# Nanobody design against a RadC homolog

The target was the DNA repair protein RadC homolog from Enterobacterales, possibly a single domain of it.

Target sequence: MAHQEREVFIVMYLDNQHCLLGCETLFTGTLSHTEVHPREVVKLALKHNAAAVILAHNHPSGTREISQQDKHITQRIVKALALVEVRVLDHLVVGNEVVSFAEQGLL

Starting nanobody, numbered sequentially along the chain: QVQLQESGGGLVQAGGSLRLSCAASGNIVSIILTGWYRQAPGKEREFVAGIIRVYTSYADSVKGRFTISRDNAKNTVYLQMNSLKPEDTAVYYCAAFLLVTQLNYWGQGTQVTVSS

Here is the predicted structure of the unmutated complex.
């Protein structure tokens, strides 16, 4: 079986006590700036009756650098979920290590 | 690709404590969520606690009694179980979700038995 070195973007849905309600994959493949859609995050958050989410995606190269595209999609998701009262607690970037948006002051 | 080994289960009296360990090995780079689940005889497997980096979550039935934690240097996740009750009796499973494969990997389970 071929090793998966693809970009994956997921959303983890949490309740008010931060219990995990579900984990949904939004994208698998070559990540582009426009292939993650905030409306899908909102739809799934409402389906799960979520109070909060954590976002995560990987960099196949192993880099842990947070790109401008990562920042842009994150801000769009934060704005969309704020309208339905769902918090974005963090966005984790998985390379050779895990980097947190929240720890970097970007959330 | 990932192997999970639980330890620390056993027999304990109600009100007692146990600490479970889940050691991860293999291709662990993309593990982003580690959690504990339990299954009592004749019941479905249920979520107990989970950890995503520093963010923790707990089932309502264990809040205030159980604490999940992580030692990144040892690639080990712990479940500290205090104030144990007979209804906590179950096989406890560690599970890890790998971002890249989008699959959960499970340990073999460790038995926890709480006697009156």
């Amino acid at each position: 079986m071929a090793h998966q070195e693809r970009e994956v973007f997921i959303v983890m849905y949490l309740d008010n006590q931060h219990c995990l309600l579900g984990c949904e994959t939004l994208f698998t493949g070559t990540l582009s700036h426009t292939e993650v859609h905030p409306r899908e995050v909102v739809k799934l958050a409402l389906k799960h009756n979520a109070a909060a989410v954590i976002l995560a995606h990987n960099h196949p190269s192993g880099t842990r650098e947070i790109s401008q595209q990562d920042k842009h999609i994150t801000q769009r998701i934060v704005k969309a979920l704020a309208l339905v009262e769902v918090r974005v607690l963090d966005h984790l970037v998985v390379g050779n290590e895990v980097v947190s948006f929240a720890e970097q002051g970007l959330l | 690709q990932v192997q999970l080994q639980e330890s620390g289960g056993g027999l304990v009296q109600a009100g007692g404590s146990l600490r479970l360990s889940c050691a991860a090995s293999g291709n662990i780079v993309s593990i982003i969520l580690t959690g504990w689940y339990r299954q009592a005889p004749g019941k479905e497997r249920e979520f107990v606690a989970g950890i995503i980096r520093v963010y923790t979550s707990y089932a309502d039935s264990v809040k205030g009694r159980f604490t999940i934690s992580r030692d990144n240097a040892k690639n080990t996740v712990y479940l500290q179980m205090n104030s144990l009750k007979p209804e906590d009796t179950a096989v406890y499973y560690c599970a890890a979700f790998l971002l890249v494969t989008q699959l959960n990997y499970w340990g073999q389970g460790t038995q926890v038995t709480v006697s009156s």

All structures and outcomes described here were computed, not measured.

## Round 1

The nanobody received Tyr58→Trp/Phe97→Trp/Gln102→Asn. Tyr58 had grazed target Cys19, and Phe97 had rested on target Cys23. Gln102 had contacted target Val8 and hydrogen-bonded to target Thr25 and Thr28.

The set was predicted to destabilize the complex severely. No reliable pose emerged, although the shorter asparagine may have fallen short of the threonines.

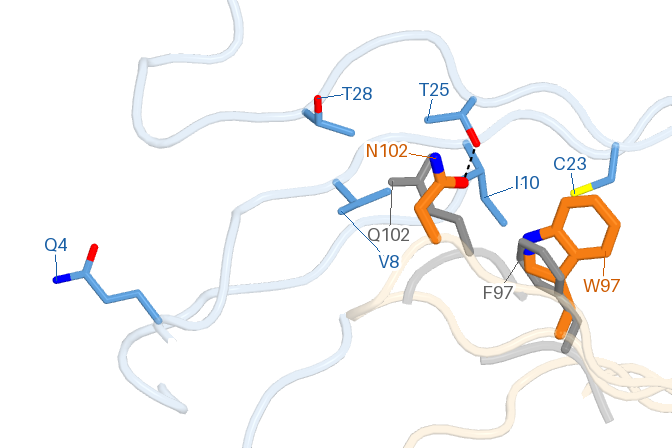
Gln102→Asn and Phe97→Trp near target Cys23, Thr25 and Thr28, with old side chains gray, new ones orange and target residues blue. In every panel, a dashed line is a polar contact in that particular model; the text goes by what most predictions agree on, which may be fewer bonds.

## Round 2

Ser57→His/Leu99→Phe/Gln102→His altered three contacts. Ser57 had touched target Cys19, Gln102 had bonded to the two threonines, and Leu99 in CDR3 had nestled among target Val8, Ile10, His57, Asn58 and Val94.

The modelled interaction became much weaker, with no dependable placement. A rigid ring may have been too bulky for leucine's largely hydrophobic pocket.

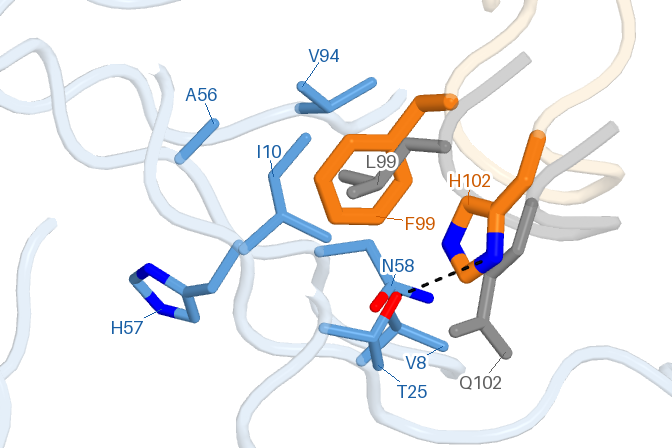
Leu99→Phe and Gln102→His near target Ile10, Thr25 and Val94.

## Round 3

In Ser57→Val/Leu99→Ile/Thr101→Ala, the serine had met target Cys19, the leucine had filled its pocket, and the threonine had lacked a regular partner.

This combination was predicted to be harmful, and its pose was uncertain. Valine and isoleucine both branch next to the backbone, which might have impaired the fit.

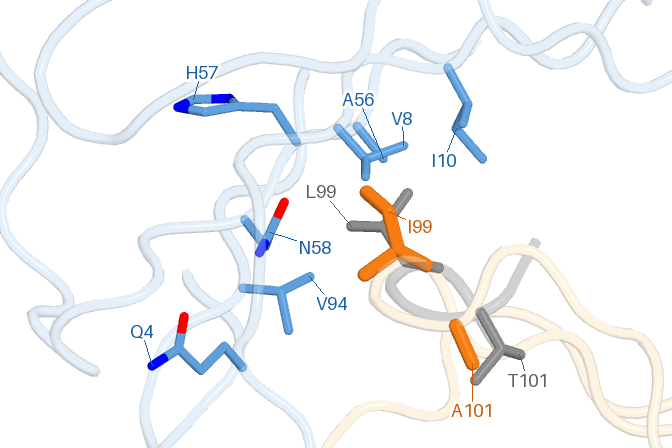
Leu99→Ile and Thr101→Ala near target Val8, Ile10 and Val94.

## Round 4

Next came Ala59→Leu/Phe97→Ile/Thr101→Glu. Of the original residues, only Phe97 had made a steady contact, with target Cys23.

A large destabilization was predicted. Without a trustworthy pose, loss of the flat aromatic surface was only one possible cause.

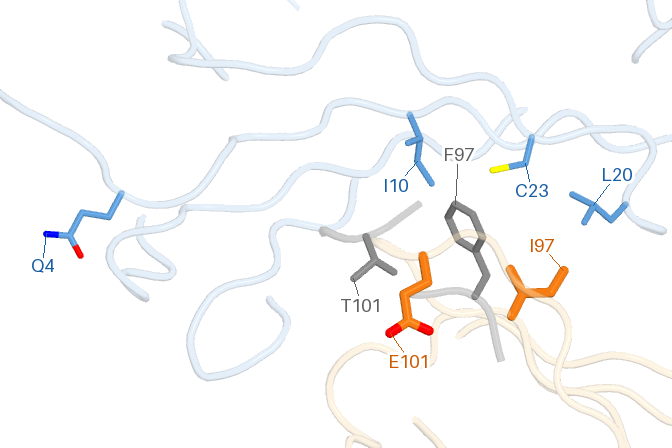
Phe97→Ile and Thr101→Glu near target Ile10, Leu20 and Cys23.

## Round 5

Ile52→Phe/Tyr55→Lys/Leu99→Ile changed the pocket leucine and two CDR2 residues. Ile52 had lain against target Met12 and Ile54, while Tyr55 had touched target Ile54 and hydrogen-bonded to target Asp90.

The modelled interaction weakened, and no convincing pose remained. Leu99→Ile had now appeared in two unfavorable sets, suggesting that shape mattered there as well as hydrophobicity.

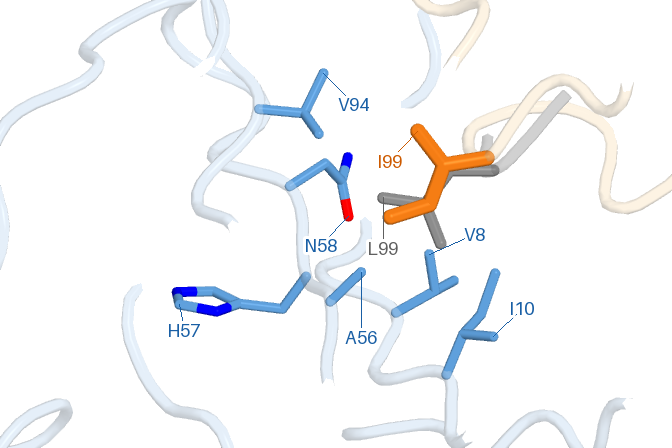
Leu99→Ile among target Val8, Ile10, His57 and Val94.

## Round 6

The replacements were Arg53→Ile/Ser57→Thr/Tyr58→Leu. Arg53 had lain along target Leu92 and Ser100 and formed a salt bridge with target Glu103. Ser57 and, faintly, Tyr58 had touched target Cys19.

Together they were predicted to destabilize the complex, leaving its geometry unresolved. Isoleucine could not supply the salt bridge, a plausible cost.

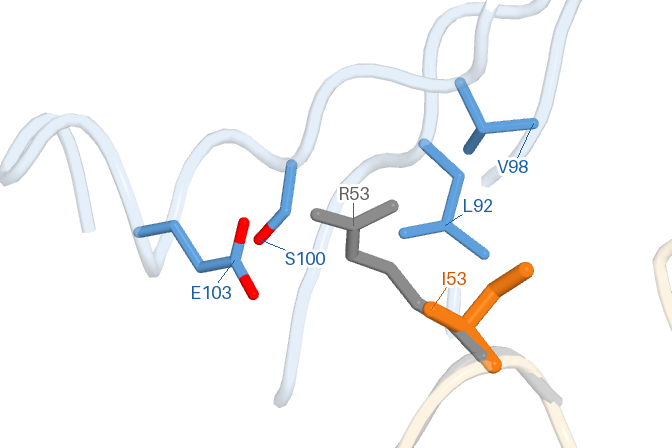
Arg53→Ile near target Leu92, Ser100 and Glu103.

## Round 7

Ser57→Asn/Leu99→Tyr/Thr101→Gln revisited the serine beside target Cys19, the pocket leucine and the unengaged threonine.

The prediction was of severe harm, again without a reliable pose, so the starting design remained the current lead. Tyrosine, like phenylalanine, may have overfilled the pocket.

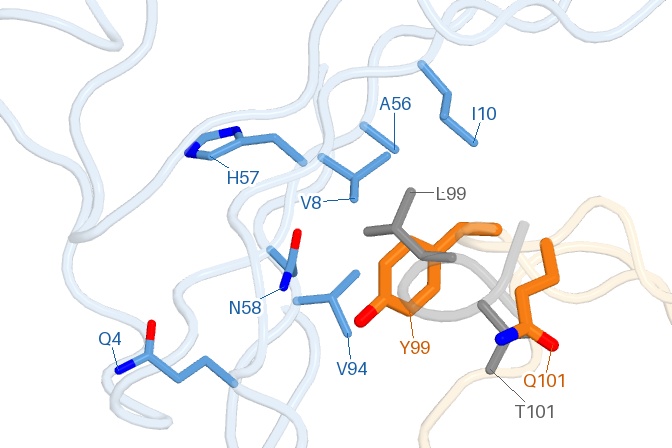
Leu99→Tyr and Thr101→Gln near target Ile10, Asn58 and Val94.

## Round 8

Leu33→Trp/Arg53→Lys/Val100→Ile touched all three CDRs. Leu33 had contacted target Leu20, Arg53 had paired with target Glu103, and Val100 had brushed target Val8 and Asn58.

The set was predicted to stabilize the complex and became the current lead. Lys53 kept the salt bridge and added a hydrogen bond to the backbone of target Val98. Ile100 settled against target Asn58, whereas Trp33 had no consistent partner. The added bond and closer packing may both have contributed.

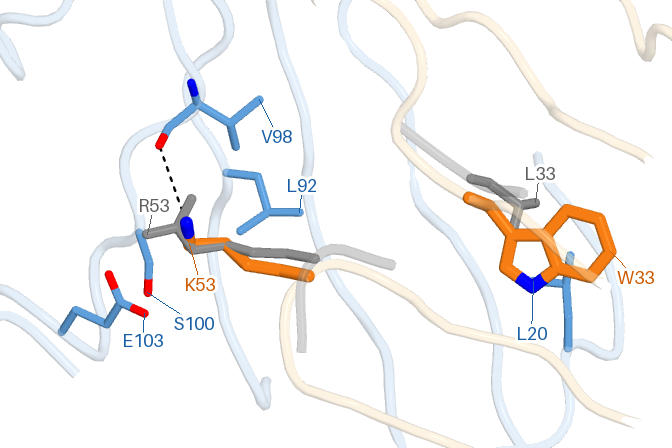
Arg53→Lys and Leu33→Trp near target Leu20, Val98 and Glu103.

## Round 9

Ile52→Thr/Val54→Arg/Tyr55→Asn lay within CDR2. Ile52 had contacted target Met12 and Ile54, and Val54 had skimmed target Glu103. Tyr55 had touched target Ile54 and hydrogen-bonded to target Asp90 and the backbone of target Leu89.

The set was predicted to be harmless but no improvement, and was not kept. Arg54 lay against target Ala102 and Glu103, and nanobody Asp60 bonded to target Gln17. However, Thr52 made only faint contacts and Asn55 lost both hydrogen bonds, so gains and losses may have cancelled.

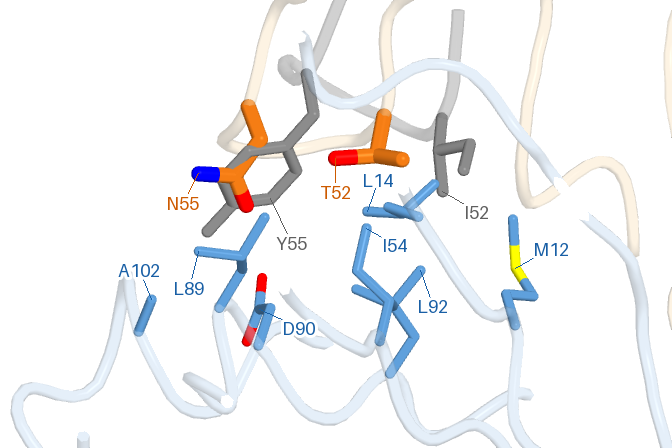
Tyr55→Asn and Ile52→Thr near target Ile54, Leu89 and Asp90.

## Round 10

Before Val29→Ile/Tyr55→Val/Thr56→Ala, Val29 had rested on target Asn96 and Glu97, Tyr55 had bonded to target Leu89 and Asp90, and Thr56 had grazed target Gln17 and His18.

The modelled interaction got weaker. Ile29 kept the same partners, but Val55 only brushed target His18 and Ala56 lost contact. Removing tyrosine's ring and hydrogen bonds was a likely cost.

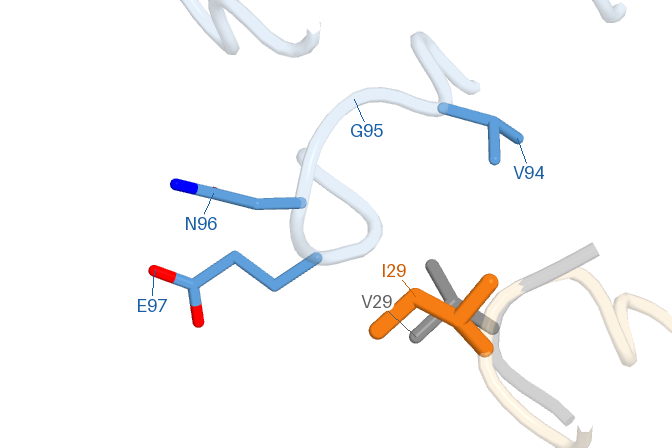
Val29→Ile beside target Asn96 and Glu97.

## Round 11

Ile52→Thr/Val54→Arg/Leu98→Asp repeated two earlier replacements. Ile52 had contacted target Met12 and Ile54, Val54 had skimmed target Glu103, and Leu98 had had no steady partner.

Predicted to be helpful, this variant became the current lead. Arg54 again met target Ala102 and Glu103, and framework Phe47 reached target Cys19, although Lys53 lost its backbone bond. The advantage over round 9 could have come from retaining Tyr55 or from Asp98, which made no lasting contact.

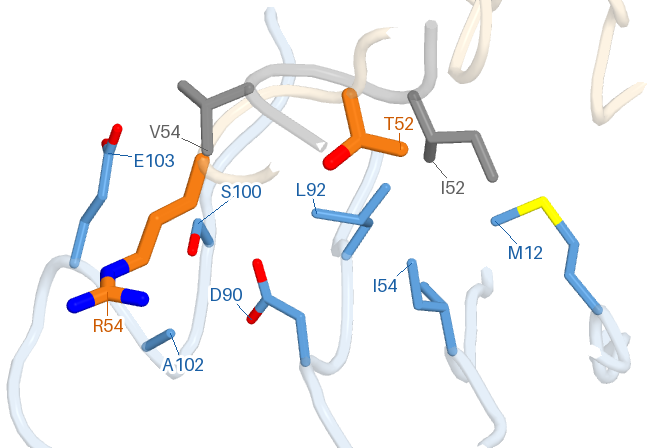
Ile52→Thr and Val54→Arg near target Ile54, Ala102 and Glu103.

## Round 12

Lys53→Arg/Arg54→Ala/Tyr55→Ala changed three neighbors. Lys53 had paired with target Glu103, Arg54 had covered target Ala102 and Glu103, and Tyr55 had engaged target Leu89 and Asp90.

Destabilization was predicted. Arg53 preserved the salt bridge, but Ala54 lost target Ala102, and Ala55 lost target Asp90 and the backbone bond to target Leu89. The truncations therefore seemed the likelier cause.

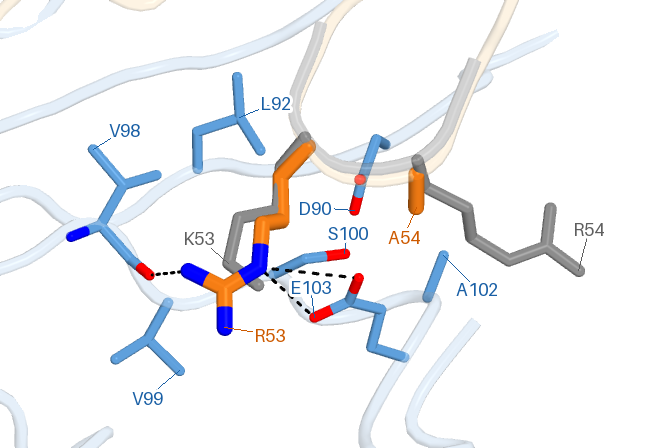
Lys53→Arg and Arg54→Ala near target Val98, Ala102 and Glu103.

## Round 13

In Lys53→Asn/Ala59→Pro/Leu99→Ala, the lysine had supplied the salt bridge and the alanine had grazed target Gln17. The leucine had sat among target Ile10, Ala56, His57, Asn58 and Val94.

The modelled interaction weakened sharply. Asn53 offered target Glu103 only a hydrogen bond, and Ala99 scarcely reached target Ile10 and Val94. Pro59 still grazed target Gln17, but nanobody Asp60 lost its bond there. An emptied pocket and a lost charge pair probably compounded each other.

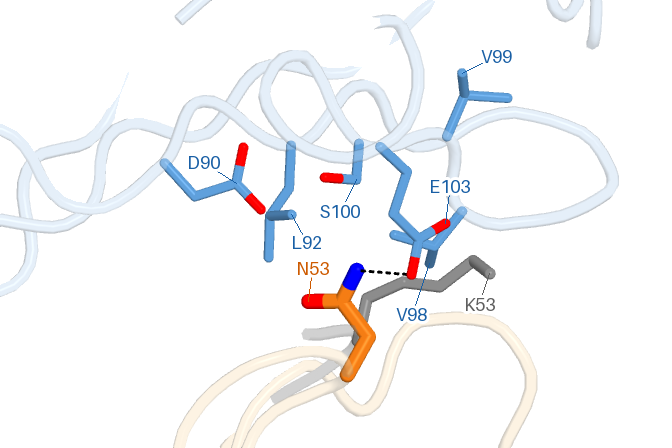
Lys53→Asn near target Val98, Ser100 and Glu103.

## Round 14

Ser30→Thr/Arg54→Gln/Ser57→Gly followed. Ser30 had brushed target Val94, Arg54 had covered target Ala102 and Glu103, and Ser57 had bonded to the backbone of target His18.

The modelled interaction grew stronger, making this the current lead. Thr30 leaned on target Val94, and Gln54 kept arginine's partners without its charge. Gly57 made little contact, but the backbones of nanobody Thr56 and Tyr58 bonded to target His18 and Gln17, respectively. Glycine's flexibility may have let the loop settle there.

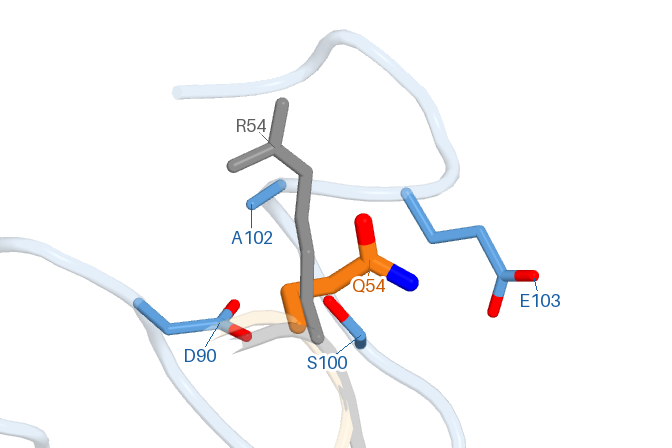
Arg54→Gln beside target Ala102 and Glu103.

## Round 15

Ile32→Glu/Leu99→Phe/Ile100→Thr replaced three hydrophobic residues. Ile32 had lain on target Met12 and Leu92, Leu99 in its pocket, and Ile100 against target Asn58.

These replacements were predicted to be very harmful, and no credible pose was found. Burying a carboxylate against nonpolar residues is costly and may have added to crowding at position 99.

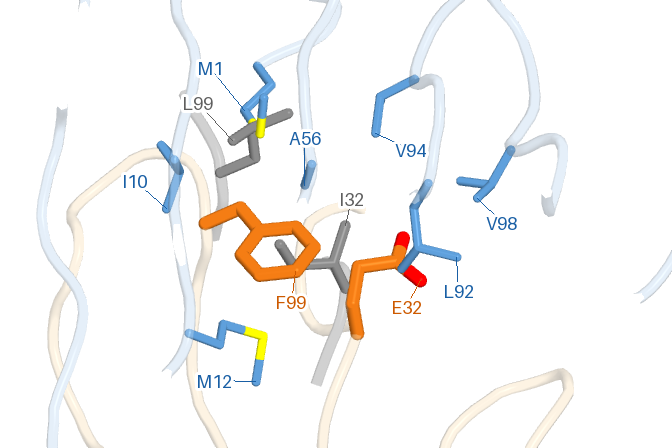
Leu99→Phe and Ile32→Glu near target Ile10, Met12, Leu92 and Val94.

## Round 16

Before Gln54→Arg/Gly57→Asn/Ile100→Leu, Gln54 had contacted target Ala102 and Glu103, Gly57 had skimmed target Gln17 and His18, and Ile100 had met target Asn58.

The set was predicted to destabilize the complex. Leu100 gained target Gln4 and Arg6, Asn57 bonded to target His18, and Arg54 kept only target Glu103. The backbone bonds from nanobody Thr56 and Tyr58 disappeared, possibly because glycine's flexibility was lost.

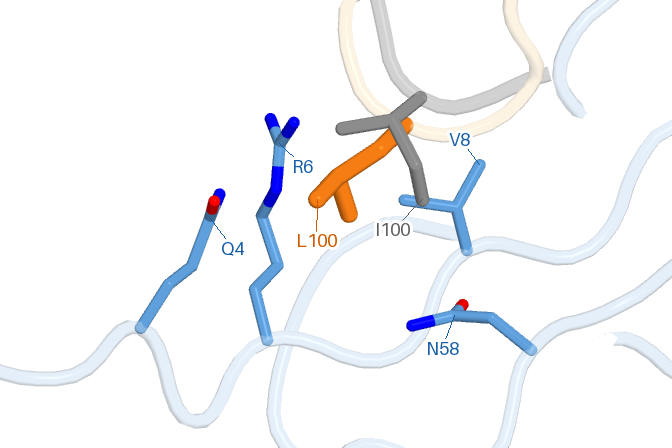
Ile100→Leu near target Gln4, Arg6 and Asn58.

## Round 17

Thr30→Ser/Thr56→Tyr/Leu99→Lys altered the threonine on target Val94, the threonine whose backbone bonded to target His18, and the pocket leucine.

The modelled interaction became far weaker, with no reliable pose. A charge in the largely nonpolar pocket was a plausible cause.

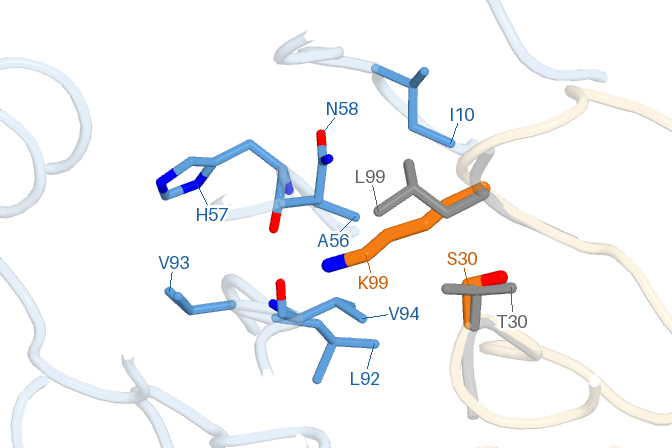
Leu99→Lys and Thr30→Ser, overlaid on the earlier design's pose, near target Ile10 and Val94.

## The final design and the target's preferences

The best design was that of round 14, which also carried the replacements from rounds 8 and 11. Its interface was confidently modelled, and it was predicted to form a much more stable complex than the starting nanobody.

Final sequence: QVQLQESGGGLVQAGGSLRLSCAASGNIVTIIWTGWYRQAPGKEREFVAGITKQYTGYADSVKGRFTISRDNAKNTVYLQMNSLKPEDTAVYYCAAFDLITQLNYWGQGTQVTVSS

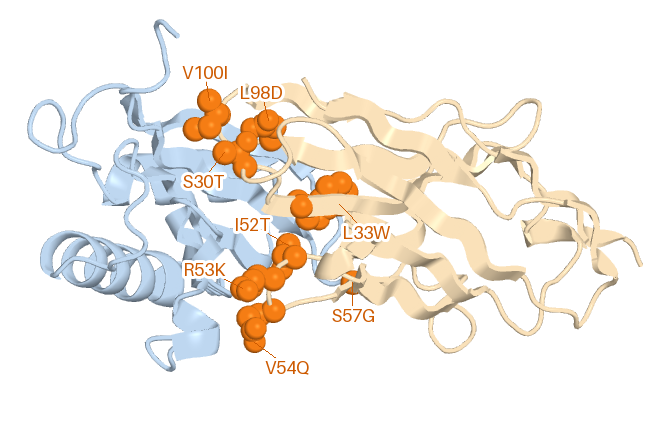
The final complex, with the target pale blue, the nanobody pale orange and side chains differing from the start as orange spheres.

Because replacements always came in sets, preferences at single positions remained inferences. The predictions favored a hydrophobic core, with nanobody Leu99 in the pocket around target Ile10 and Val94, Ile32 on target Met12 and Leu92, and Phe97 on target Ile10 and Cys23. Every set that replaced one of these fared worse.

Around that core, they favored a positive side chain at nanobody position 53 for target Glu103, Tyr55 against target Leu89 and Asp90, and Gln102 bonded to target Thr25. Nanobody position 54 suited a long polar side chain, not necessarily charged, and flexible Gly57 accompanied backbone bonds to target Gln17 and His18.

The predictions argued against resizing or reshaping nanobody Leu99, burying charge at positions 32 or 99, truncating Tyr55, and giving up the salt bridge to target Glu103.